# Reading a minibinder's interface with a YadA-like domain protein

The binder covers a surface made mostly of β-strands on its target, a YadA-like domain protein. Hydrophobic side chains lie there alongside polar groups and an arginine.

Target sequence: MGVKTKKNGGIIVDKDGLSVDLPFTRTEGPDGTMVTFKGNPAVDRPNGEVRIGGVAAGMVTPTSTDAVNGSQLYAVGSRVDRLQDKVDKLGKRADAGVAGALATANLLQPHHPGQSVATAAVGNHNGQTAIAVGYATMSDNGKYGMRFSFGANTQRDVSLGAGLGYFW

Starting binder, a helical design of 63 residues: SPNPRELAQIATVLFAITGAEAIKAGNGEAFGEAIRIYQNEDLSDEEVIARLARLKERILREQ

Backbone model:
Amino acid sequence: MGVKTKKNGGIIVDKDGLSVDLPFTRTEGPDGTMVTFKGNPAVDRPNGEVRIGGVAAGMVTPTSTDAVNGSQLYAVGSRVDRLQDKVDKLGKRADAGVAGALATANLLQPHHPGQSVATAAVGNHNGQTAIAVGYATMSDNGKYGMRFSFGANTQRDVSLGAGLGYFW
Amino acid sequence: SPNPRELAQIATVLFAITGAEAIKAGNGEAFGEAIRIYQNEDLSDEEVIARLARLKERILREQ
Repeated sequence: MGVKTKKNGGIIVDKDGLSVDLPFTRTEGPDGTMVTFKGNPAVDRPNGEVRIGGVAAGMVTPTSTDAVNGSQLYAVGSRVDRLQDKVDKLGKRADAGVAGALATANLLQPHHPGQSVATAAVGNHNGQTAIAVGYATMSDNGKYGMRFSFGANTQRDVSLGAGLGYFW
Repeated sequence: SPNPRELAQIATVLFAITGAEAIKAGNGEAFGEAIRIYQNEDLSDEEVIARLARLKERILREQ
């Protein structure tokens, strides 16, 4: 005698009684209990993986064991993307800062007592360019010097610097 | 027409020139204005270049 088997709805009736054919299996092993969904490679993912839809946003707390949905993961991914953009910008500004320091380091100074100079220099570092402009003077007795500089780079950073010296 | 990297370089050079002209003229207010234009993140490089060029011309006229 045959018993009619019904797949949809998950109820199976056979000679052993009534059972439920669930869309998942439960296995127990050394790493604990695992629930695995039953997929069909012909219509689902190639390895029989299934998608789970209709998942509410889980509670995201230190103690939560809720599942999270794709919209929650998307929000985290968006934050990571914004962080990556900030890191990239920081890298370019750091490189431009080095270019500015290099440009400033190549500015020239007066050679004679009472001399004043205006000088310019350029620097390049990792594709970032900077220009520095310096003004410097030496006192008539040659014992004191001062300098002022400003620099600019392709990240639109402006740097100002000043120095004072005593010579003996 | 200049590409974006070239525009950034032009703006940087023009800022350096404009700043130097302001200092030569003893015009601290113009130097400060040059910095404010150059560091304004809401302006494109083309807008920065245009404003700095006008500022430089004003500095030169006032000498």

Every structure here is modelled, and every binding verdict is a prediction drawn from the modelled interface rather than a measurement. Each mutant is built from, and compared with, the reference, meaning the best design so far. Edits are always in the binder, and residues numbered above 63 belong to the target.

## Helices 1 and 2 against the strands

Q: Tighter or looser binding after F31→L + Q39→W?

A: Looser, by prediction. In the reference, helix 2 rests F31 on target F150 and L160, and Q39 on V158. The mutant cannot be placed reliably. A smaller residue at 31 or a bulkier one at 39 could spoil the fit.

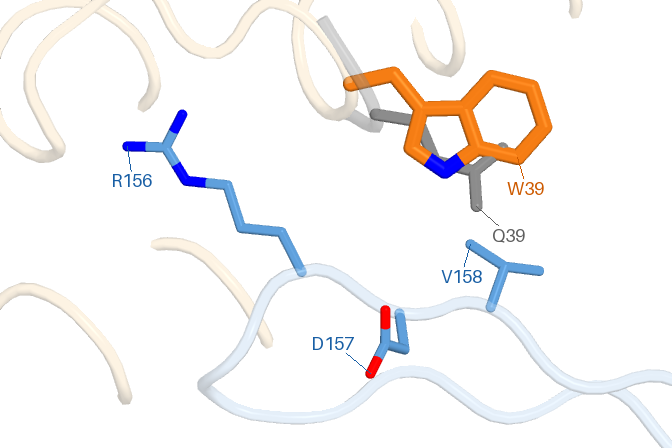
Q39→W near target R156, D157 and V158, with the old side chain gray, the new one orange and target residues blue. The close-ups each come from a single predicted structure, whose polar contacts are dashed; the text follows the consensus of the predictions, so the two can differ.

Q: Tell me if F15→L compromises binding.

A: Yes, predicted binding is compromised. F15, on helix 1, lies against target F150, A152 and V158, and with leucine no dependable binding arrangement emerges. Leucine is also hydrophobic, so the ring's size and flatness probably matter.

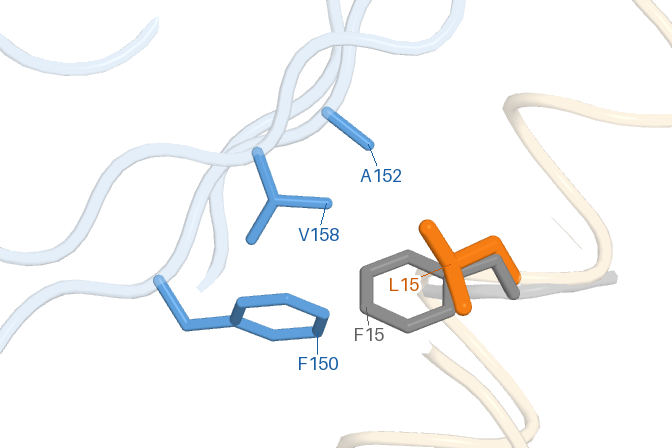
F15→L beside target F150, A152 and V158.

Q: What verdict would you give V13→A + A16→V?

A: Favourable; predicted binding goes up, and both edits enter the reference. These helix 1 positions start out sharing target I131. Now A13 only grazes it, while V16 reaches V133 too, plausibly filling space that alanine leaves empty. Elsewhere, binder Q9 gains a hydrogen bond to T129 and Q39 gains one to the R156 backbone, while I23 leaves Y135 and F150. Neither edit can be credited alone.

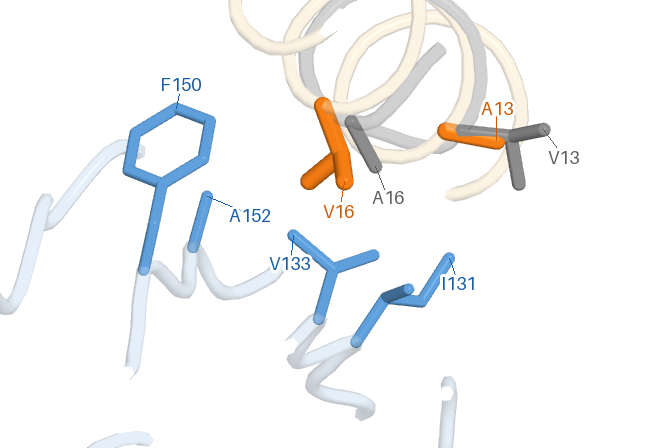
V13→A + A16→V with target I131, V133, F150 and A152.

Q: Does Y38→E + Q39→L compromise binding relative to the reference?

A: Yes, the predicted loss is large. On helix 2, Y38 contacts target A152, R156 and V158 and hydrogen-bonds to the N153 backbone, while Q39 bonds to the R156 backbone. The mutant's placement is uncertain. Glutamate would bring charge to a largely nonpolar spot, and leucine's side chain cannot hydrogen-bond, so both may hurt.

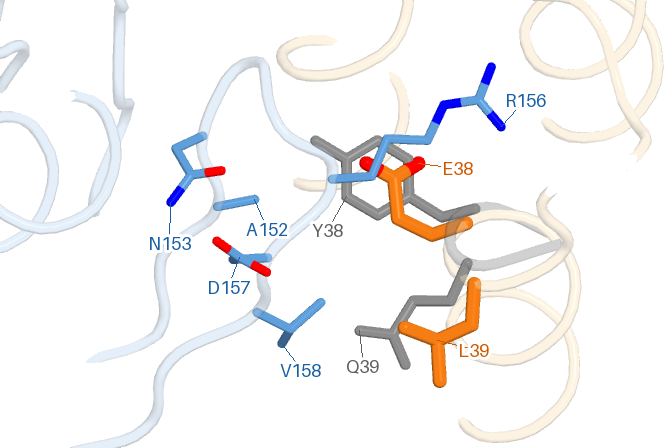
Y38→E + Q39→L laid onto the reference pose, with target A152, N153, R156, D157 and V158.

## The patch around target F150

Q: Could you say whether F15→Y is a favourable change?

A: No, it is predicted to be strongly unfavourable. The F15 contacts with target F150, A152 and V158 give way to a complex too uncertain to interpret. Tyrosine adds only a hydroxyl, which suggests that this patch lacks either room or a partner for it.

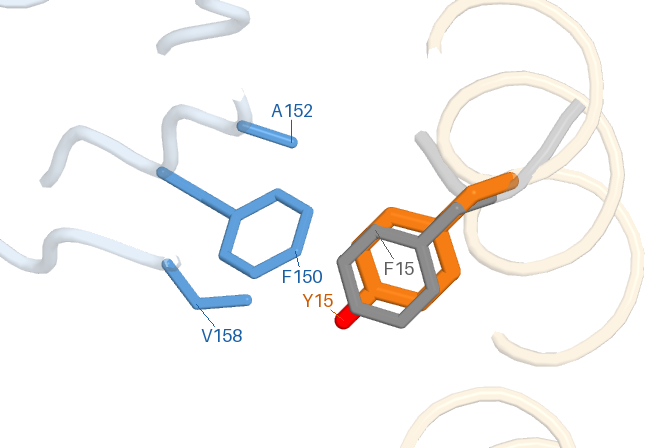
F15→Y beside target F150, A152 and V158.

Q: Tighter or looser after F15→Y + F31→M?

A: Looser in the model. Y15 keeps the phenylalanine's partners, but M31 loses its hold on target F150. Binder V16 also leaves V133, and Q39 loses its hydrogen bond. A new salt bridge from binder E41 to target R93 apparently does not compensate.

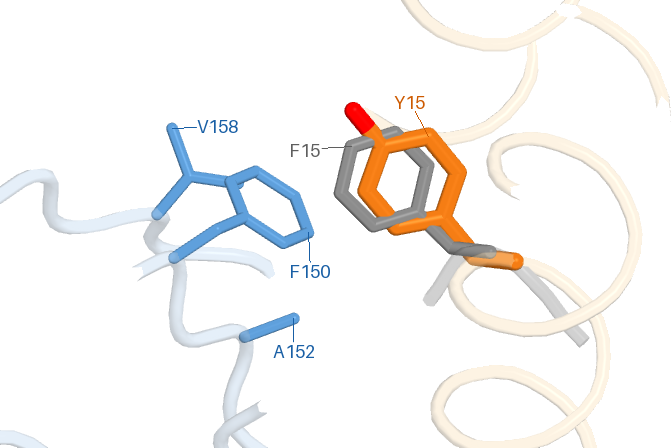
The F15→Y edit of this pair, with target F150, A152 and V158.

## From the T154 loop to target I131

Q: Tell me if A8→S + D45→G compromises binding.

A: Yes, severely, by prediction. In the reference, A8 on helix 1 meets target T154, and D45 on helix 3 forms a salt bridge with R156. The mutant has no trustworthy pose. Glycine removes the charge and may loosen the helix, while serine makes a small contact more polar; either could contribute.

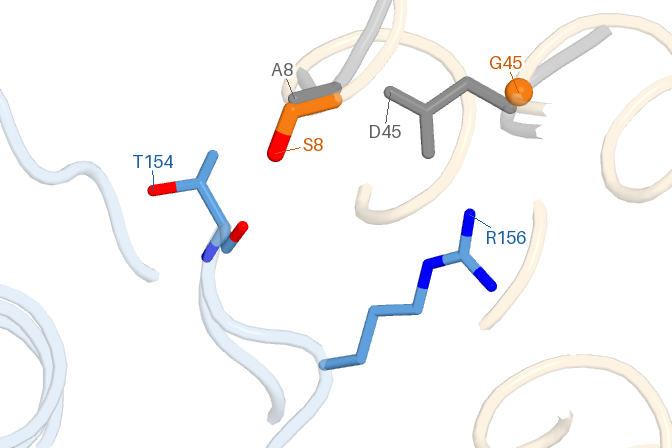
A8→S + D45→G laid onto the reference pose, with target T154 and R156.

Q: What is your verdict on V16→I + G28→P?

A: Favourable; computed binding rises, and both edits are carried forward. I16 retains the valine's contacts with target I131 and V133 and extends to F150, G151 and A152. Binder T12 also gains I131. The longer side chain plausibly fills the space across the strands. Position 28 makes no lasting target contact before or after, but proline could stiffen that part of helix 2, so the credit cannot be divided.

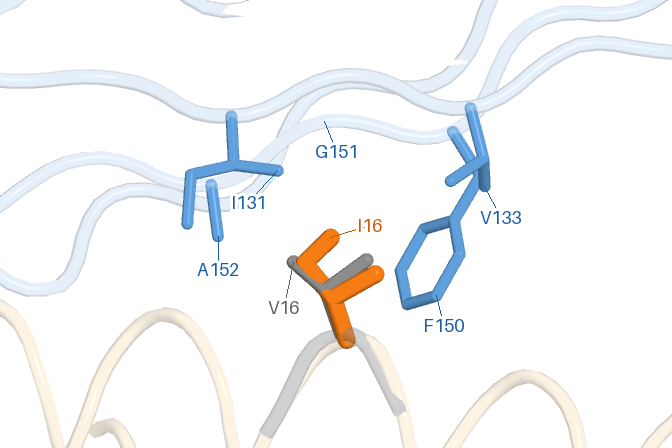
V16→I among target I131, V133, F150, G151 and A152.

## Around target R156

Q: Does Q39→S compromise binding relative to the reference?

A: Yes, predicted binding falls sharply. Q39 lies against target V158 and hydrogen-bonds to the R156 backbone, whereas serine only brushes them. It is polar too, but probably too short for either job.

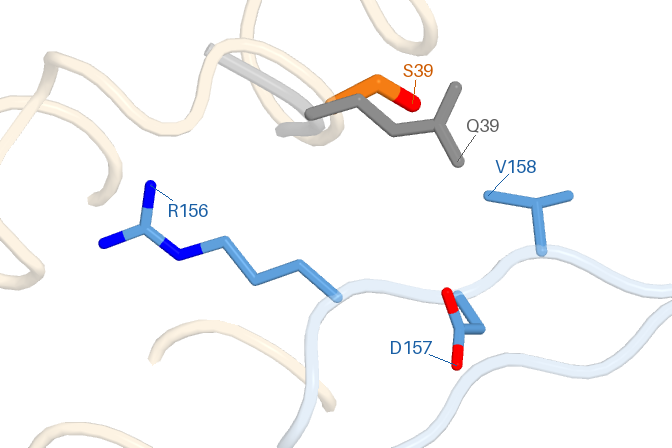
Q39→S near target R156, D157 and V158.

Q: Would you call R5→K + L43→G a favourable change?

A: No, the prediction is unfavourable. On helix 1, K5 skims target G127 just as arginine does. In the loop, G43 keeps the leucine's hydrogen bond to R156, which uses the binder's backbone. These contacts do not explain the loss.

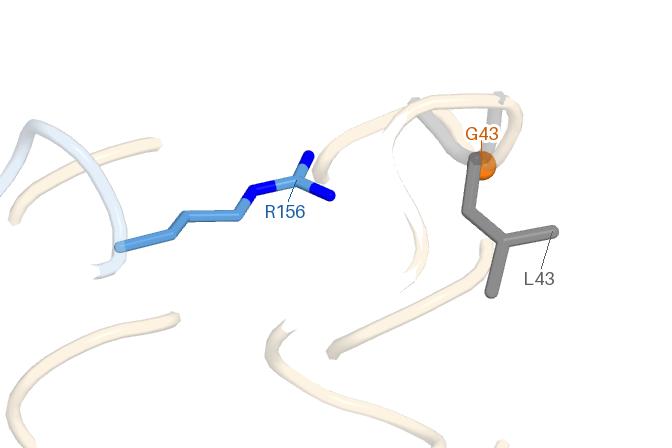
L43→G beside target R156.

## Along the strands carrying F150 and V158

Q: Tighter or looser binding after F15→Y + L43→F?

A: Much looser, as modelled. Y15 still meets target F150, A152 and V158, and F43 keeps the backbone bond to R156, but binder I16 loses V133. That small change hardly explains so large a drop, although an ill-suited hydroxyl would fit the earlier F15→Y mutants.

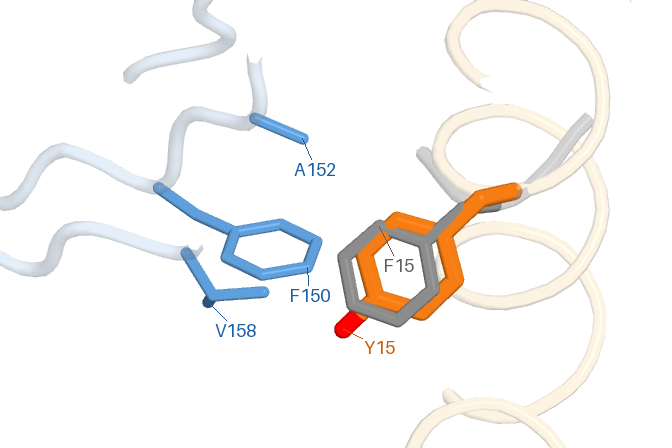
The F15→Y edit of this mutant against target F150, A152 and V158.

Q: Tell me whether F15→A + F31→M compromises binding.

A: Yes, binding is expected to suffer greatly. Both rings touch target F150 in the reference, and without them the model finds no convincing placement. Alanine probably leaves a gap that a flexible methionine nearby cannot make up for.

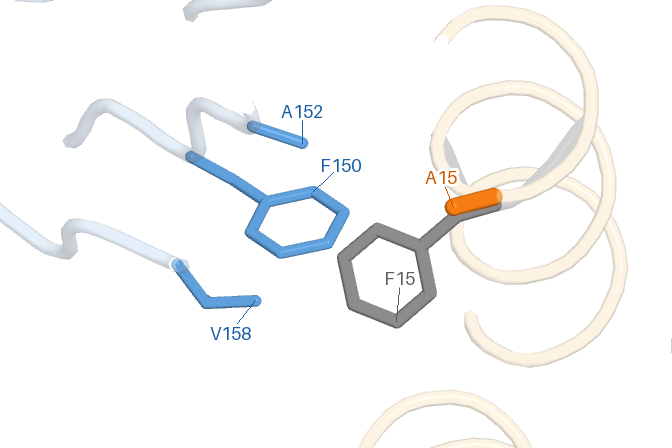
F15→A with target F150, A152 and V158.

Q: What verdict would you give Y38→Q?

A: Unfavourable; predicted binding goes down. Glutamine keeps target R156 and V158 but loses A152 and the bond to the N153 backbone. Binder I16 also loses A152 and Q39 its hydrogen bond, though I23 regains F150. The ring may therefore support its neighbours' contacts as well as its own.

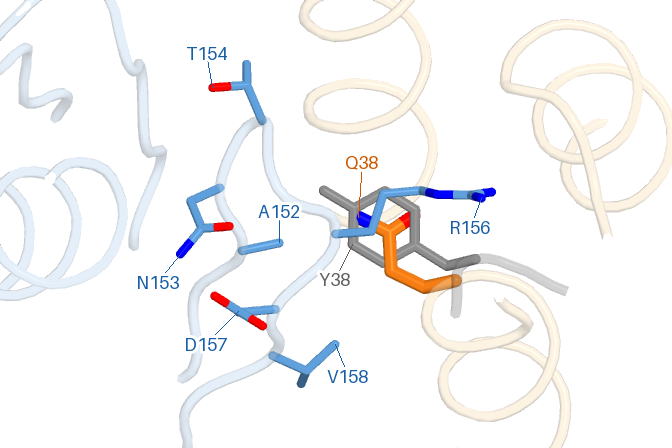
Y38→Q with target A152, N153, T154, R156, D157 and V158.

Q: Does F31→Y + D45→R compromise binding relative to the reference?

A: Yes, heavily, according to the prediction. The reference has F31 on target F150 and D45 paired with R156, while the mutant's contacts cannot be read with confidence. Arginine facing arginine would replace attraction with repulsion, though the new hydroxyl at 31 may also cost something.

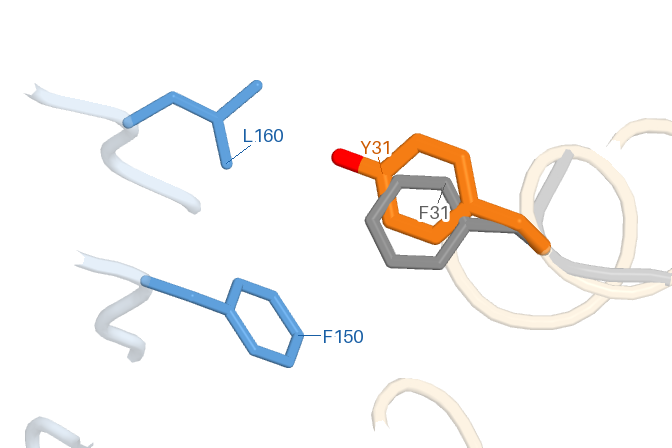
F31→Y laid onto the reference pose, with target F150 and L160.

Q: Could you say whether Y38→F is a favourable change?

A: Yes, it is predicted to be favourable, and it joins the reference. The ring stays against target A152, R156 and V158, giving up only the hydrogen bond to the N153 backbone. Burying a hydroxyl means stripping away its water, and this bond may not repay that cost.

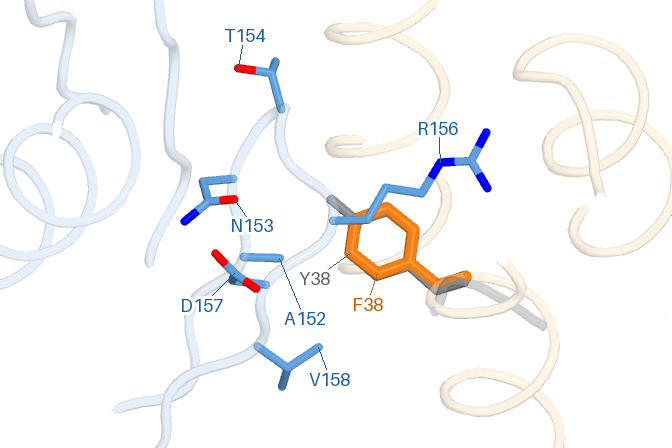
Y38→F with target A152, N153, T154, R156, D157 and V158.

Q: Tighter or looser after Q39→Y?

A: Far looser, by prediction. Tyrosine only grazes target R156, losing the glutamine's hydrogen bond and its V158 contact. Binder T12 loses I131, while E41 gains a salt bridge to R93. Taken with serine, this suggests that the site needs glutamine's particular reach and amide group.

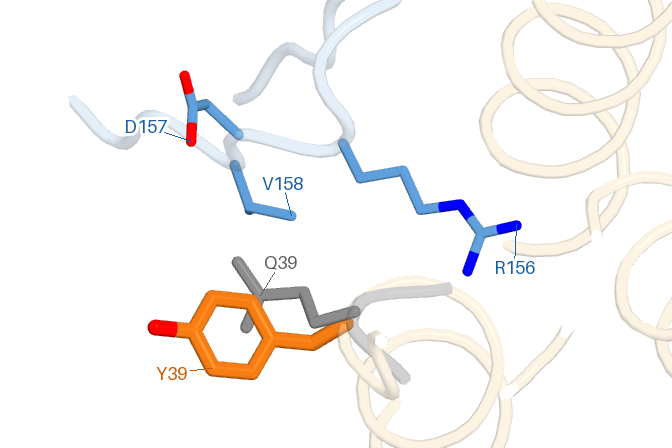
Q39→Y near target R156, D157 and V158.

## Helix 1 beside target T129

Q: Tell me if Q9→N + A13→L compromises binding.

A: Yes, computed binding is weaker. The shorter N9 keeps the hydrogen bond to target T129 but no longer nestles against it. L13 makes fuller contact with I131 than alanine does, so an added contact does not guarantee a gain. Either edit could be responsible.

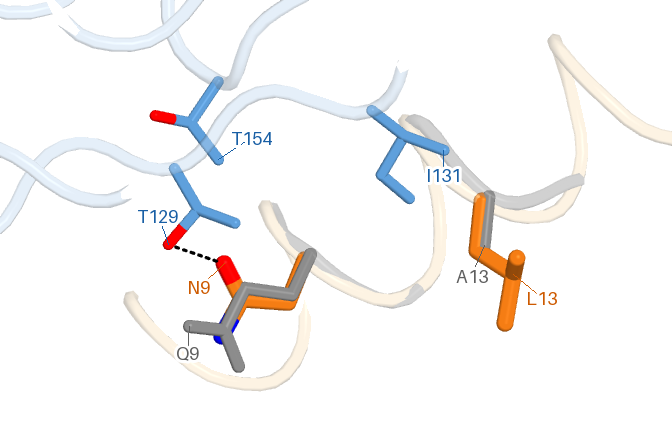
Q9→N + A13→L with target T129, I131 and T154.

## The whole interface

The best design carries V13→A + A16→I + G28→P + Y38→F, with position 16 reached by way of valine. It is predicted to bind far better than the start, and its interface is modelled with confidence.

Final sequence: SPNPRELAQIATALFIITGAEAIKAGNPEAFGEAIRIFQNEDLSDEEVIARLARLKERILREQ

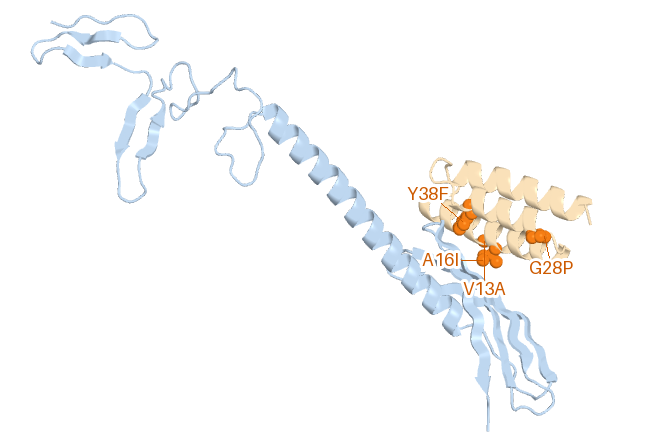
The final complex, with the target pale blue, the binder pale orange and side chains that differ from the start as orange spheres.

The predictions favour a hydrophobic centre. Binder F15 covers target F150, A152 and V158, I16 spans from I131 and V133 to the F150 strand, F31 meets F150, and F38 lies on A152, R156 and V158.

Around that centre they favour polar groups with the proper reach: Q39 to the target's R156 backbone, D45 to its charge, and Q9 to T129. Binder T12 bonds to the N153 backbone, the small A8 meets T154, and the backbones of N40 and L43 hold R156. Single edits support the choices at 15, 38 and 39, while the rest depend on paired edits or contacts alone.

The predictions argue against shrinking the rings at 15 and 38 or giving them hydroxyls, and against a much shorter or bulkier residue at 39. Less directly, they also disfavour replacing F31 and removing or reversing the negative charge at 45.